This site on protoporphyrinogen oxidase from Candidatus Verstraetearchaeota posed a problem of mixed chemistry. It consisted mostly of loops, with aromatic and aliphatic side chains lying among acidic groups and stretches of backbone. Burying nonpolar surface is generally favorable, but polar groups that lose their water need new partners. All structures and binding effects described here were model predictions, and experiments might show something different.

Target sequence: MQSLKFRGKTIMVFPGVYAPSEDSFMLVDSAISRASGHILDLCCGTGIVGLCLADQAESVTAVDLNPSAVKNTRENFRLNGCYGKLCAVVGDLFGPLRGNLYDLILMNPPYLLDSDWEPKDLSWSGGEKGRKVIDRFLREVGKYLNESGRALFVQSTLNGVDESLELIEDEGLKGRVVNRRDFMFEGLVVIEMAWR

Starting binder, an 84-residue helical miniprotein: MSLEEIAEKLRNKLIEFIKAFYGGEEKVDEVYEEFQEVLREFLKKKGVSDERAEEVLEEAEEIVENSHGPTGELRKMLRLMEKA

The predicted pose of the binder on its target:
């Protein structure tokens, strides 16, 4: 069982859970100055994003479709003395959430989802595909966002940054890129959105 | 061919391999061999020693053998190729 330390937190990585990487760290670093109130961590994985923001939060709700990720998140909140702020549930994006509004919503989606990329479907085509989770998130996020709240998510340039910015505008929100790192084979961006 | 052109070709071959591997295609071994050839060409253009290039190819094979889905494998492989 692997572990790492980041921003004073110890993070254990359970088998079958996405290990934190540059995308995780960029999202935390971009969001930490905005952390307050009720935080929602979608596609939570190890819980690193919500955990690193927990000291400044009133509460953290963490959601992942993978039950192992939810267990991993709970253990990491326990290890770091933050369990009392956590509500972690197995679910598909906003599906388990009803009527709740959040001050900060965060998402680090896998850009090549197994559900978006099945052998018989073969619907993803590299480069500008793998948008199913991103599109669902962007179409729904406003319903859960407080009037003064913000949402931030990370994506690869391979999944289409302009497409995301356009969809955010279509949903009545204001979006902008607030962080970017270029690697040889892709760029990673953090996009922030809020009500106009 | 410039380094940028080889890098783009390499990324495209990696994606082609991941599709073949997770798609259960019979040509997956052939596509992997093609990926390995482009990876060797990229490493040579980058100035990587033959010894280090062999280590990179072994690490790439370990990533494939211990895959945790297409996203994780793609990300790990892209970072390996960049750090080489």
């Amino acid at each position: 069982m692997q572990s790492l330390k980041f921003r004073g937190k110890t993070i254990m990585v359970f088998p079958g859970v996405y290990a934190p990487s540059e995308d995780s760290f960029m999202l935390v670093d971009s969001a930490i100055s905005r952390a307050s109130g009720h935080i929602l961590d979608l596609c939570c994985g190890t819980g690193i994003v919500g955990l690193c923001l927990a000291d400044q939060a009133e509460s953290v709700t963490a959601v992942d479709l993978n039950p192992s990720a939810v267990k991993n998140t709970r253990e990491n909140f326990r290890l770091n003395g933050c369990y009392g702020k956590l509500c972690a549930v197995v679910g598909d994006l906003f599906g388990p959430l009803r009527g709740n509004l959040y001050d900060l919503i965060l998402m680090n989606p896998p850009y090549l989802l197994d559900s978006d990329w099945e052998p018989k479907d073969l619907s993803w085509s590299g480069g500008e595909k793998g948008r199913k989770v991103i599109d669902r998130f962007l179409r729904e996020v406003g319903k859960y966002l407080n009037e003064s709240g913000r949402a931030l998510f990370v994506q690869s340039t391979l999944n289409g940054v302009d497409e995301s910015l356009e969809l955010i505008e279509d949903e009545g929100l204001k979006g902008r890129v607030v962080n970017r790192r270029d690697f040889m084979f892709e760029g990673l961006v953090v996009i922030e959105m809020a009500w106009r | 061919m410039s380094l940028e052109e080889i890098a783009e070709k390499l990324r495209n071959k990696l994606i082609e391999f991941i599709k073949a591997f997770y798609g259960g295609e019979e040509k997956v071994d052939e596509v992997y061999e093609e990926f390995q050839e482009v990876l060797r060409e990229f490493l040579k253009k980058k100035g990587v020693s033959d010894e280090r290039a062999e280590e990179v190819l072994e690490e790439a094979e370990e990533i494939v053998e211990n895959s945790h889905g297409p996203t994780g494998e793609l990300r790990k492989m892209l970072r390996l190729m960049e750090k080489a």

At the start, binder helix 1 reached target Trp117, Trp124 and Phe185. Helix 4 ran from target Tyr111 and Leu112, past the acidic Glu22, Asp23 and Glu186, to Phe183, Met184 and Phe185. Each step altered the best design so far and was compared with it.

## Step 1: position 71

With aspartate in place of Thr71, near the start of binder helix 4, predicted affinity rose. Threonine had packed against target Pro110, Tyr111 and Leu112 and hydrogen-bonded to the Leu112 backbone. Aspartate bonded to the Tyr111 backbone instead and lay against Tyr18, Pro110 and Tyr111, while binder Arg75 gained contact with target Ser21. A carboxylate accepts hydrogen bonds from backbone amides well, which probably suited this loop. The change was kept.

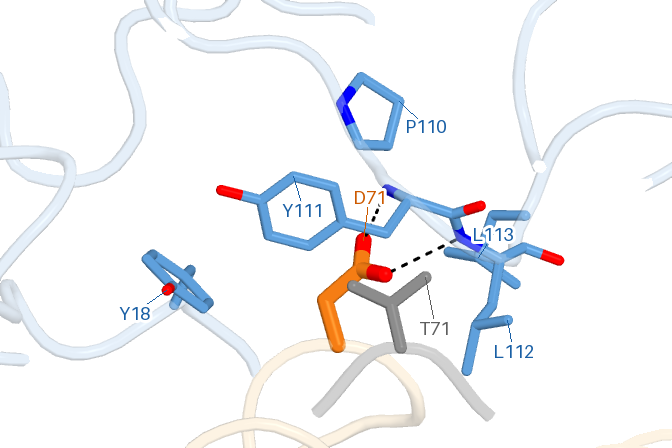
Aspartate (orange) in place of binder Thr71 (gray), with target Tyr18 and Pro110 to Leu113 in blue. Throughout, dashed lines are the polar contacts of just the one model drawn; the text counts only contacts that most of the models share.

## Step 2: positions 10 and 82

Arginine in place of Leu10 in binder helix 1, together with aspartate in place of Glu82 in helix 4, was predicted to diminish binding greatly. No reliable binding arrangement emerged. Leucine had rested on target Phe185, while glutamate had spanned Phe183 to Phe185 and bonded to the Met184 backbone. Either a charge beside the phenyl ring or the shorter reach of aspartate could have been responsible. Both changes were dropped.

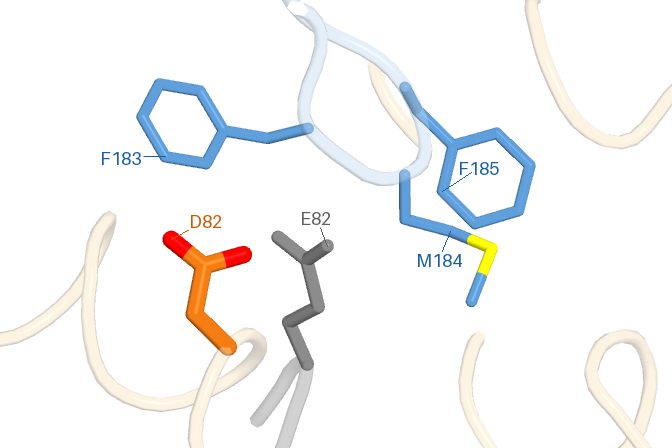
Aspartate in place of binder Glu82, with target Phe183, Met184 and Phe185.

## Step 3: positions 19 and 22

Leucine in place of Lys19 and tryptophan in place of Tyr22, both in binder helix 1, gave a better predicted binder. Leucine retained lysine's contact with target Trp117, perhaps offering the indole a more suitable nonpolar partner. Tyrosine had only grazed that ring, and tryptophan found no consistent contact. The binder also shifted, bringing its Asp71 against target Leu112, so the gain could not be assigned to either change. Both were carried forward.

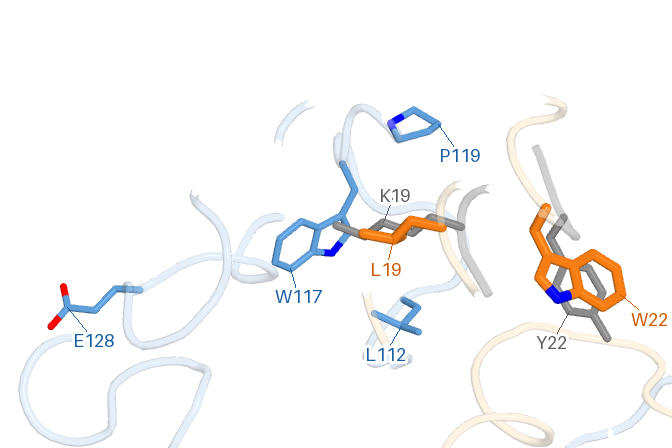
Leucine in place of binder Lys19 and tryptophan in place of Tyr22, with target Leu112, Trp117, Pro119 and Glu128.

## Step 4: position 71

Predicted affinity fell sharply with methionine in place of binder Asp71, and the complex could no longer be modelled with confidence. By then, aspartate had been hydrogen-bonding to the backbone of target Tyr111, Leu112 and Leu113. Methionine's longer, largely nonpolar side chain was probably unable to replace those bonds. Aspartate stayed.

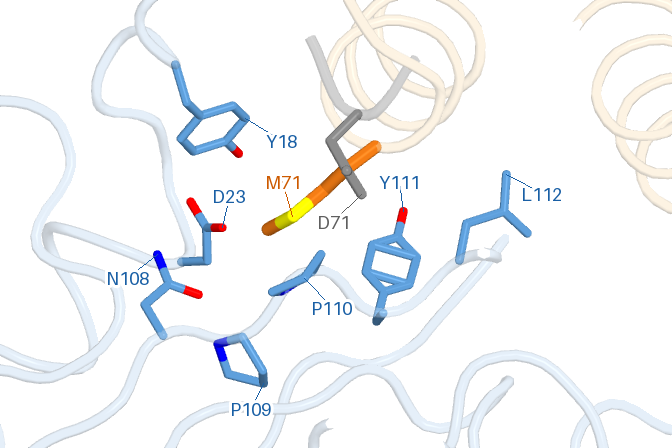
Methionine in place of binder Asp71, with target Tyr18, Asp23 and Asn108 to Leu112.

## Step 5: position 15

Arginine in place of Ile15 in binder helix 1 made a much poorer predicted binder. It packed against target Leu112, which isoleucine had only brushed, and binder Leu19 reached target Leu122. However, binder Pro70 lost target Leu112, and binder Asp71 came near the like charge of target Asp114. That repulsion, or a charged group beside nonpolar surface, may have outweighed the added packing. Isoleucine was retained.

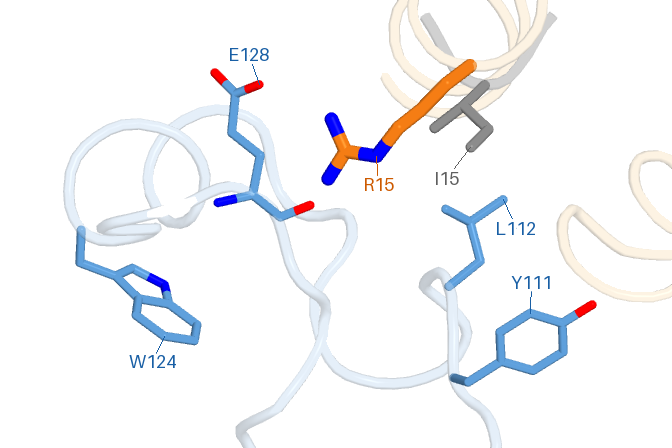
Arginine in place of binder Ile15, with target Tyr111, Leu112, Trp124 and Glu128.

## Step 6: positions 25 and 71

With phenylalanine in place of Glu25, in a binder loop, and leucine in place of Asp71, predicted affinity decreased steeply. Phenylalanine settled on target Pro119, which glutamate had scarcely reached. Leucine still touched target Tyr18 and Tyr111 but made none of aspartate's backbone bonds, and binder Ile18 and Pro70 lost target Leu112. Given the methionine result, removing the carboxylate was the likelier cause. Neither change was kept.

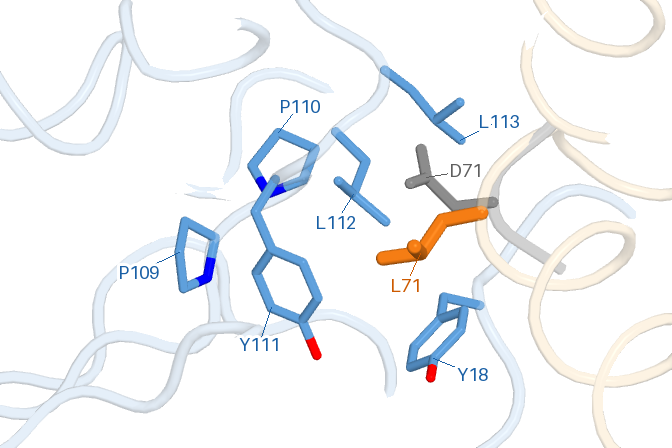
Leucine in place of binder Asp71, with target Tyr18 and Pro109 to Leu113.

## Step 7: positions 7 and 69

Isoleucine in place of Ala7 in binder helix 1, with histidine in place of Gly69 in the loop before helix 4, was predicted to boost binding. Isoleucine extended alanine's contact with target Phe185 to Met184. Histidine lay against target Val17, Tyr18 and Leu113, where glycine had made no lasting contact. The added surface apparently outweighed packing lost by binder Pro70, Asp71 and Glu82. The pair entered the best design so far.

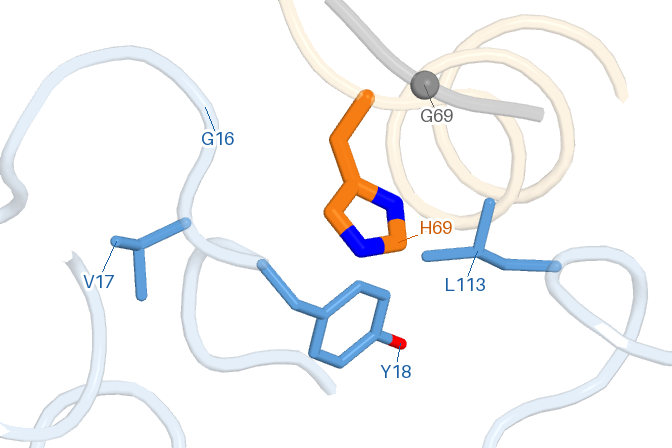
Histidine in place of binder Gly69, with target Gly16, Val17, Tyr18 and Leu113.

## Step 8: position 78

Predicted affinity was far lower with alanine in place of Leu78 in binder helix 4. Alanine still touched target Phe185, and binder Leu14 and Met81 gained contacts nearby. However, binder Phe42 lost that ring, and binder Arg11 lost its bond to the Phe185 backbone. Leucine's bulk probably helped shape the pocket around the ring, and it was retained.

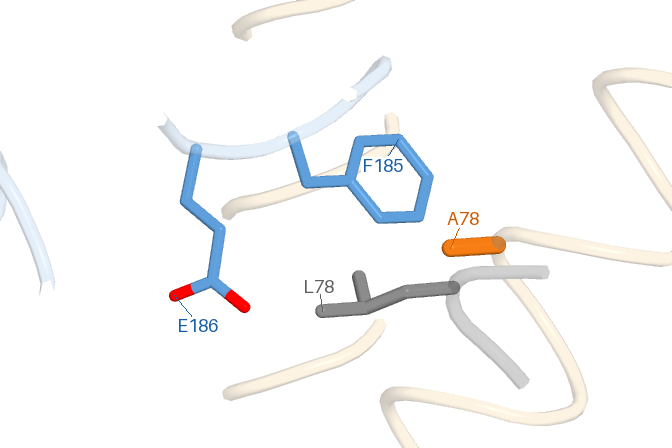
Alanine in place of binder Leu78, with target Phe185 and Glu186.

## Step 9: position 71

Glutamate in place of binder Asp71 left predicted affinity essentially unchanged. It preserved the hydrogen bonds to the backbone of target Tyr111 and Leu112 and added packing on Pro110, while peripheral contacts were both gained and lost. Set beside threonine, methionine and leucine, this suggested that the carboxylate mattered more than exact length. The design kept aspartate.

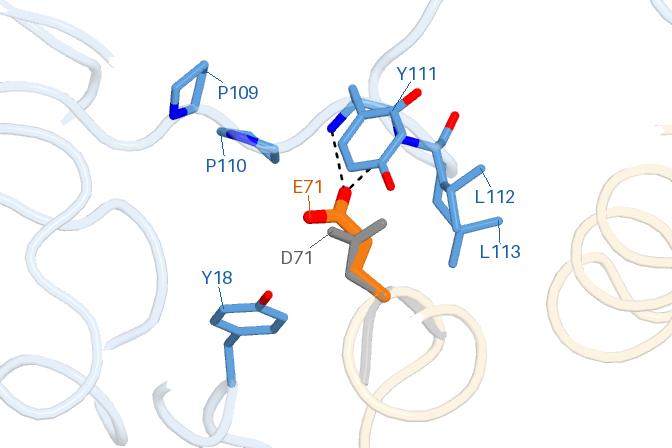
Glutamate in place of binder Asp71, with target Tyr18 and Pro109 to Leu113.

## Step 10: positions 15 and 74

Predicted affinity held level with leucine in place of Ile15 in binder helix 1 and phenylalanine in place of Leu74 in helix 4. Leucine met target Leu112, Trp117 and Trp124, where isoleucine had only skimmed Leu112. Phenylalanine added target Trp124 to the existing contacts with Tyr111 and Leu112. Losses elsewhere, including that of binder Ile18 against target Leu112, may have offset the extra packing. The pair was not adopted.

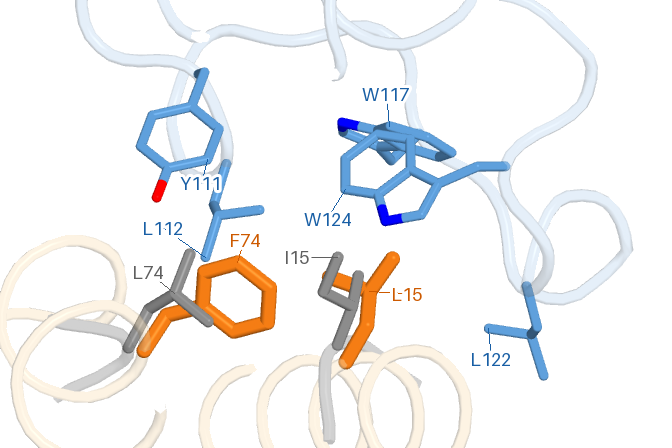
Leucine in place of binder Ile15 and phenylalanine in place of Leu74, with target Tyr111, Leu112, Trp117, Leu122 and Trp124.

## Step 11: positions 7 and 81

Alanine in place of Ile7 in binder helix 1 and phenylalanine in place of Met81 in helix 4 produced a comparable predicted binder. Position 7 gave up target Met184, but both positions stayed on Phe185. This hinted that histidine had mattered more in step 7, although the new phenylalanine could have compensated for the smaller alanine. Neither change was carried forward.

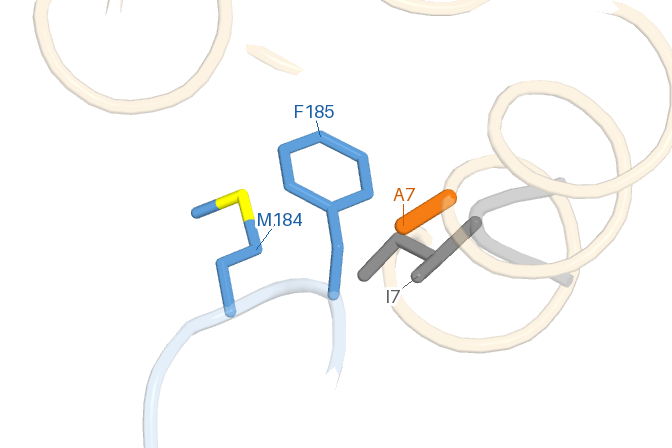
Alanine in place of binder Ile7, with target Met184 and Phe185.

## Step 12: positions 19 and 69

When the binder received lysine in place of Leu19 and proline in place of His69, predicted affinity fell. Lysine did not maintain leucine's contact with target Trp117. Proline kept target Val17 and Tyr18 but exchanged Leu113 for Gly16, and binder Asp71 moved its packing from target Tyr111 to Pro110. Poorer nonpolar coverage at either position could explain the decline. Leucine and histidine remained.

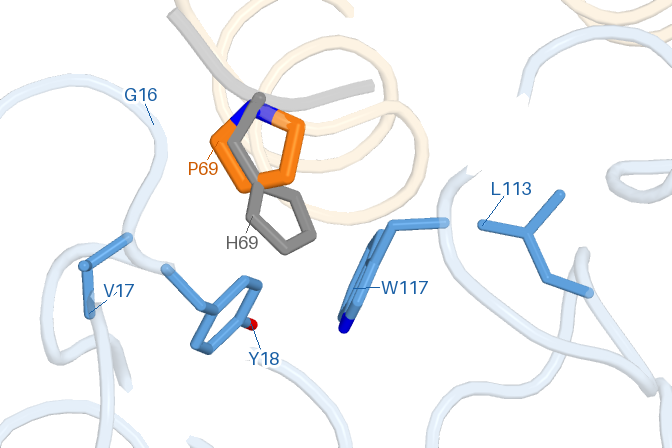
Proline in place of binder His69, with target Gly16, Val17, Tyr18, Leu113 and Trp117.

## Step 13: positions 8 and 74

Arginine in place of Glu8 in binder helix 1, paired with phenylalanine in place of Leu74, made little difference to predicted affinity. Arginine lay against target Trp124, which glutamate had hardly reached, and binder Glu16 met target Leu122. Phenylalanine touched target Tyr111 and Leu112 as leucine had, again suggesting room for either hydrophobic side chain. Both changes were set aside.

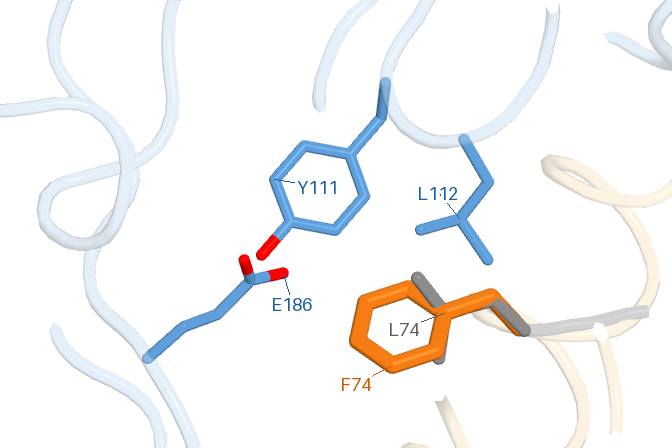
Phenylalanine in place of binder Leu74, with target Tyr111, Leu112 and Glu186.

## Step 14: positions 8 and 68

Predicted affinity increased with valine in place of Glu8 in binder helix 1 and aspartate in place of His68 in the loop before helix 4. Valine gave up glutamate's faint contact with target Trp124. Aspartate packed against target Gly16 and hydrogen-bonded to its backbone, whereas histidine had only grazed Pro15 and Gly16. The new bond was a plausible source of the gain, though it was not tested separately. Both changes were kept.

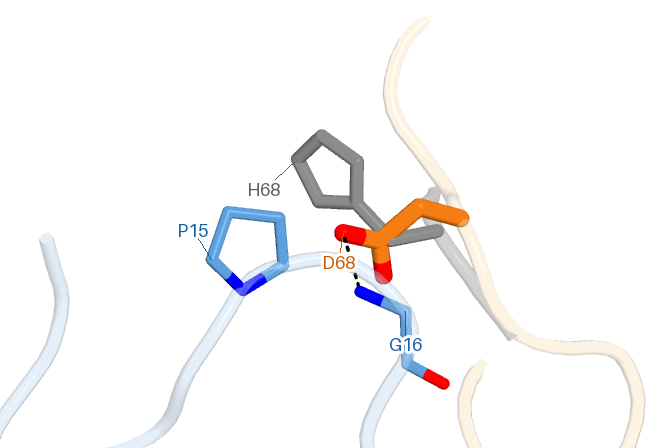
Aspartate in place of binder His68, with target Pro15 and Gly16.

## Step 15: position 79

Serine in place of Arg79 in binder helix 4 left predicted affinity about the same. Arginine had formed salt bridges with target Glu22 and Glu186 in the starting design, but by this stage it only brushed Glu22. Serine made no persistent contact, so little appeared to be lost. The change was not adopted.

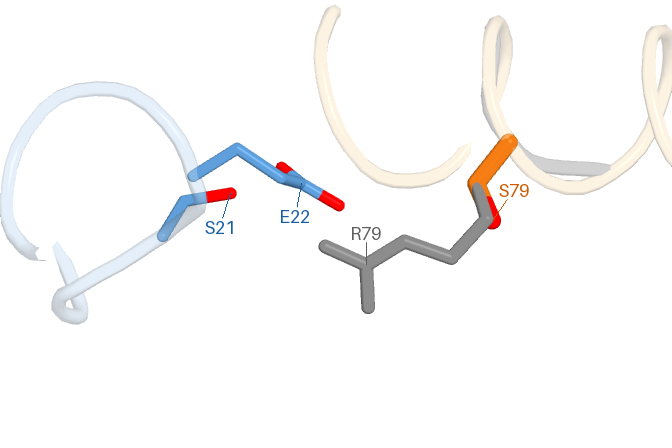
Serine in place of binder Arg79, with target Ser21 and Glu22.

## Step 16: positions 4 and 73

With proline in place of Glu4 in binder helix 1 and methionine in place of Glu73 in helix 4, predicted affinity was much as before. Neither position engaged the target consistently, before or after, which probably explained the lack of effect. Both glutamates stayed.

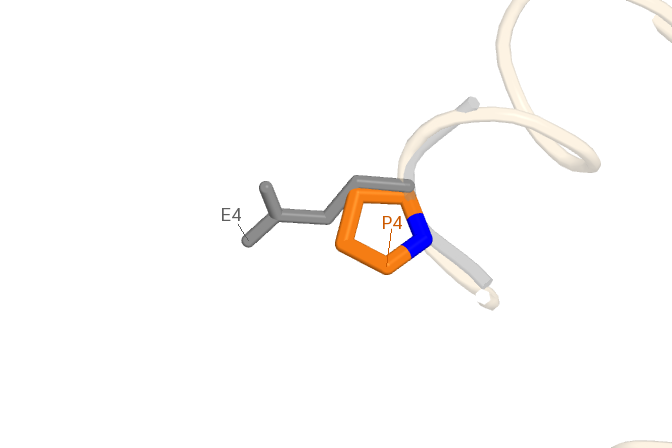
Proline in place of binder Glu4, with no target residue near enough to be drawn.

## What the predictions favored

The best design overall came from step 14. It differed from the start at Ile7, Val8, Leu19, Trp22, Asp68, His69 and Asp71, had a much higher predicted affinity, and formed a confidently modelled interface.

Final binder: MSLEEIIVKLRNKLIEFILAFWGGEEKVDEVYEEFQEVLREFLKKKGVSDERAEEVLEEAEEIVENSDHPDGELRKMLRLMEKA

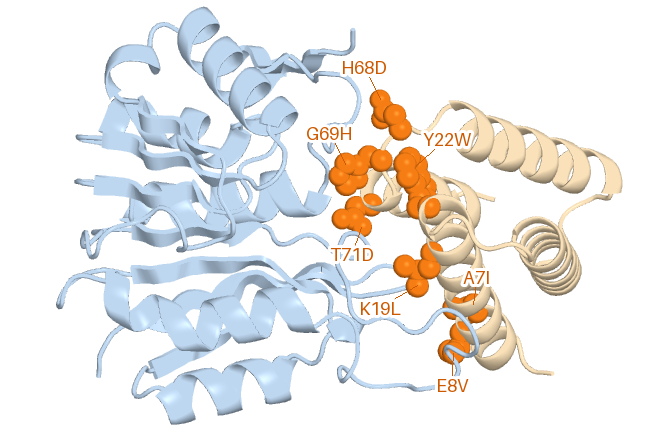
The final complex, with the target in pale blue, the binder in pale orange and side chains that differ from the start as orange spheres.

The predictions favored a carboxylate at binder position 71, either aspartate or glutamate, facing the backbone of target Tyr111 to Leu113. They also favored a hydrophobic pocket around target Met184 and Phe185, formed by binder Ile7, Leu10, Phe42, Leu78 and Met81, with Arg11 and Glu82 bonding to the adjacent backbone. Binder Arg75 paired with target Asp23 and Glu186 but was never varied, whereas Arg79 appeared dispensable.

In changes tested only in pairs, the predictions favored binder Asp68 at target Gly16, His69 against target Val17, Tyr18 and Leu113, and Leu19 on target Trp117. Hydrophobic side chains suited binder positions 15 and 74 near target Leu112, though extra packing there brought no clear gain. The changes to avoid, by these predictions, were a nonpolar side chain at binder position 71, arginine at 15, alanine at 78, and arginine at 10 combined with aspartate at 82.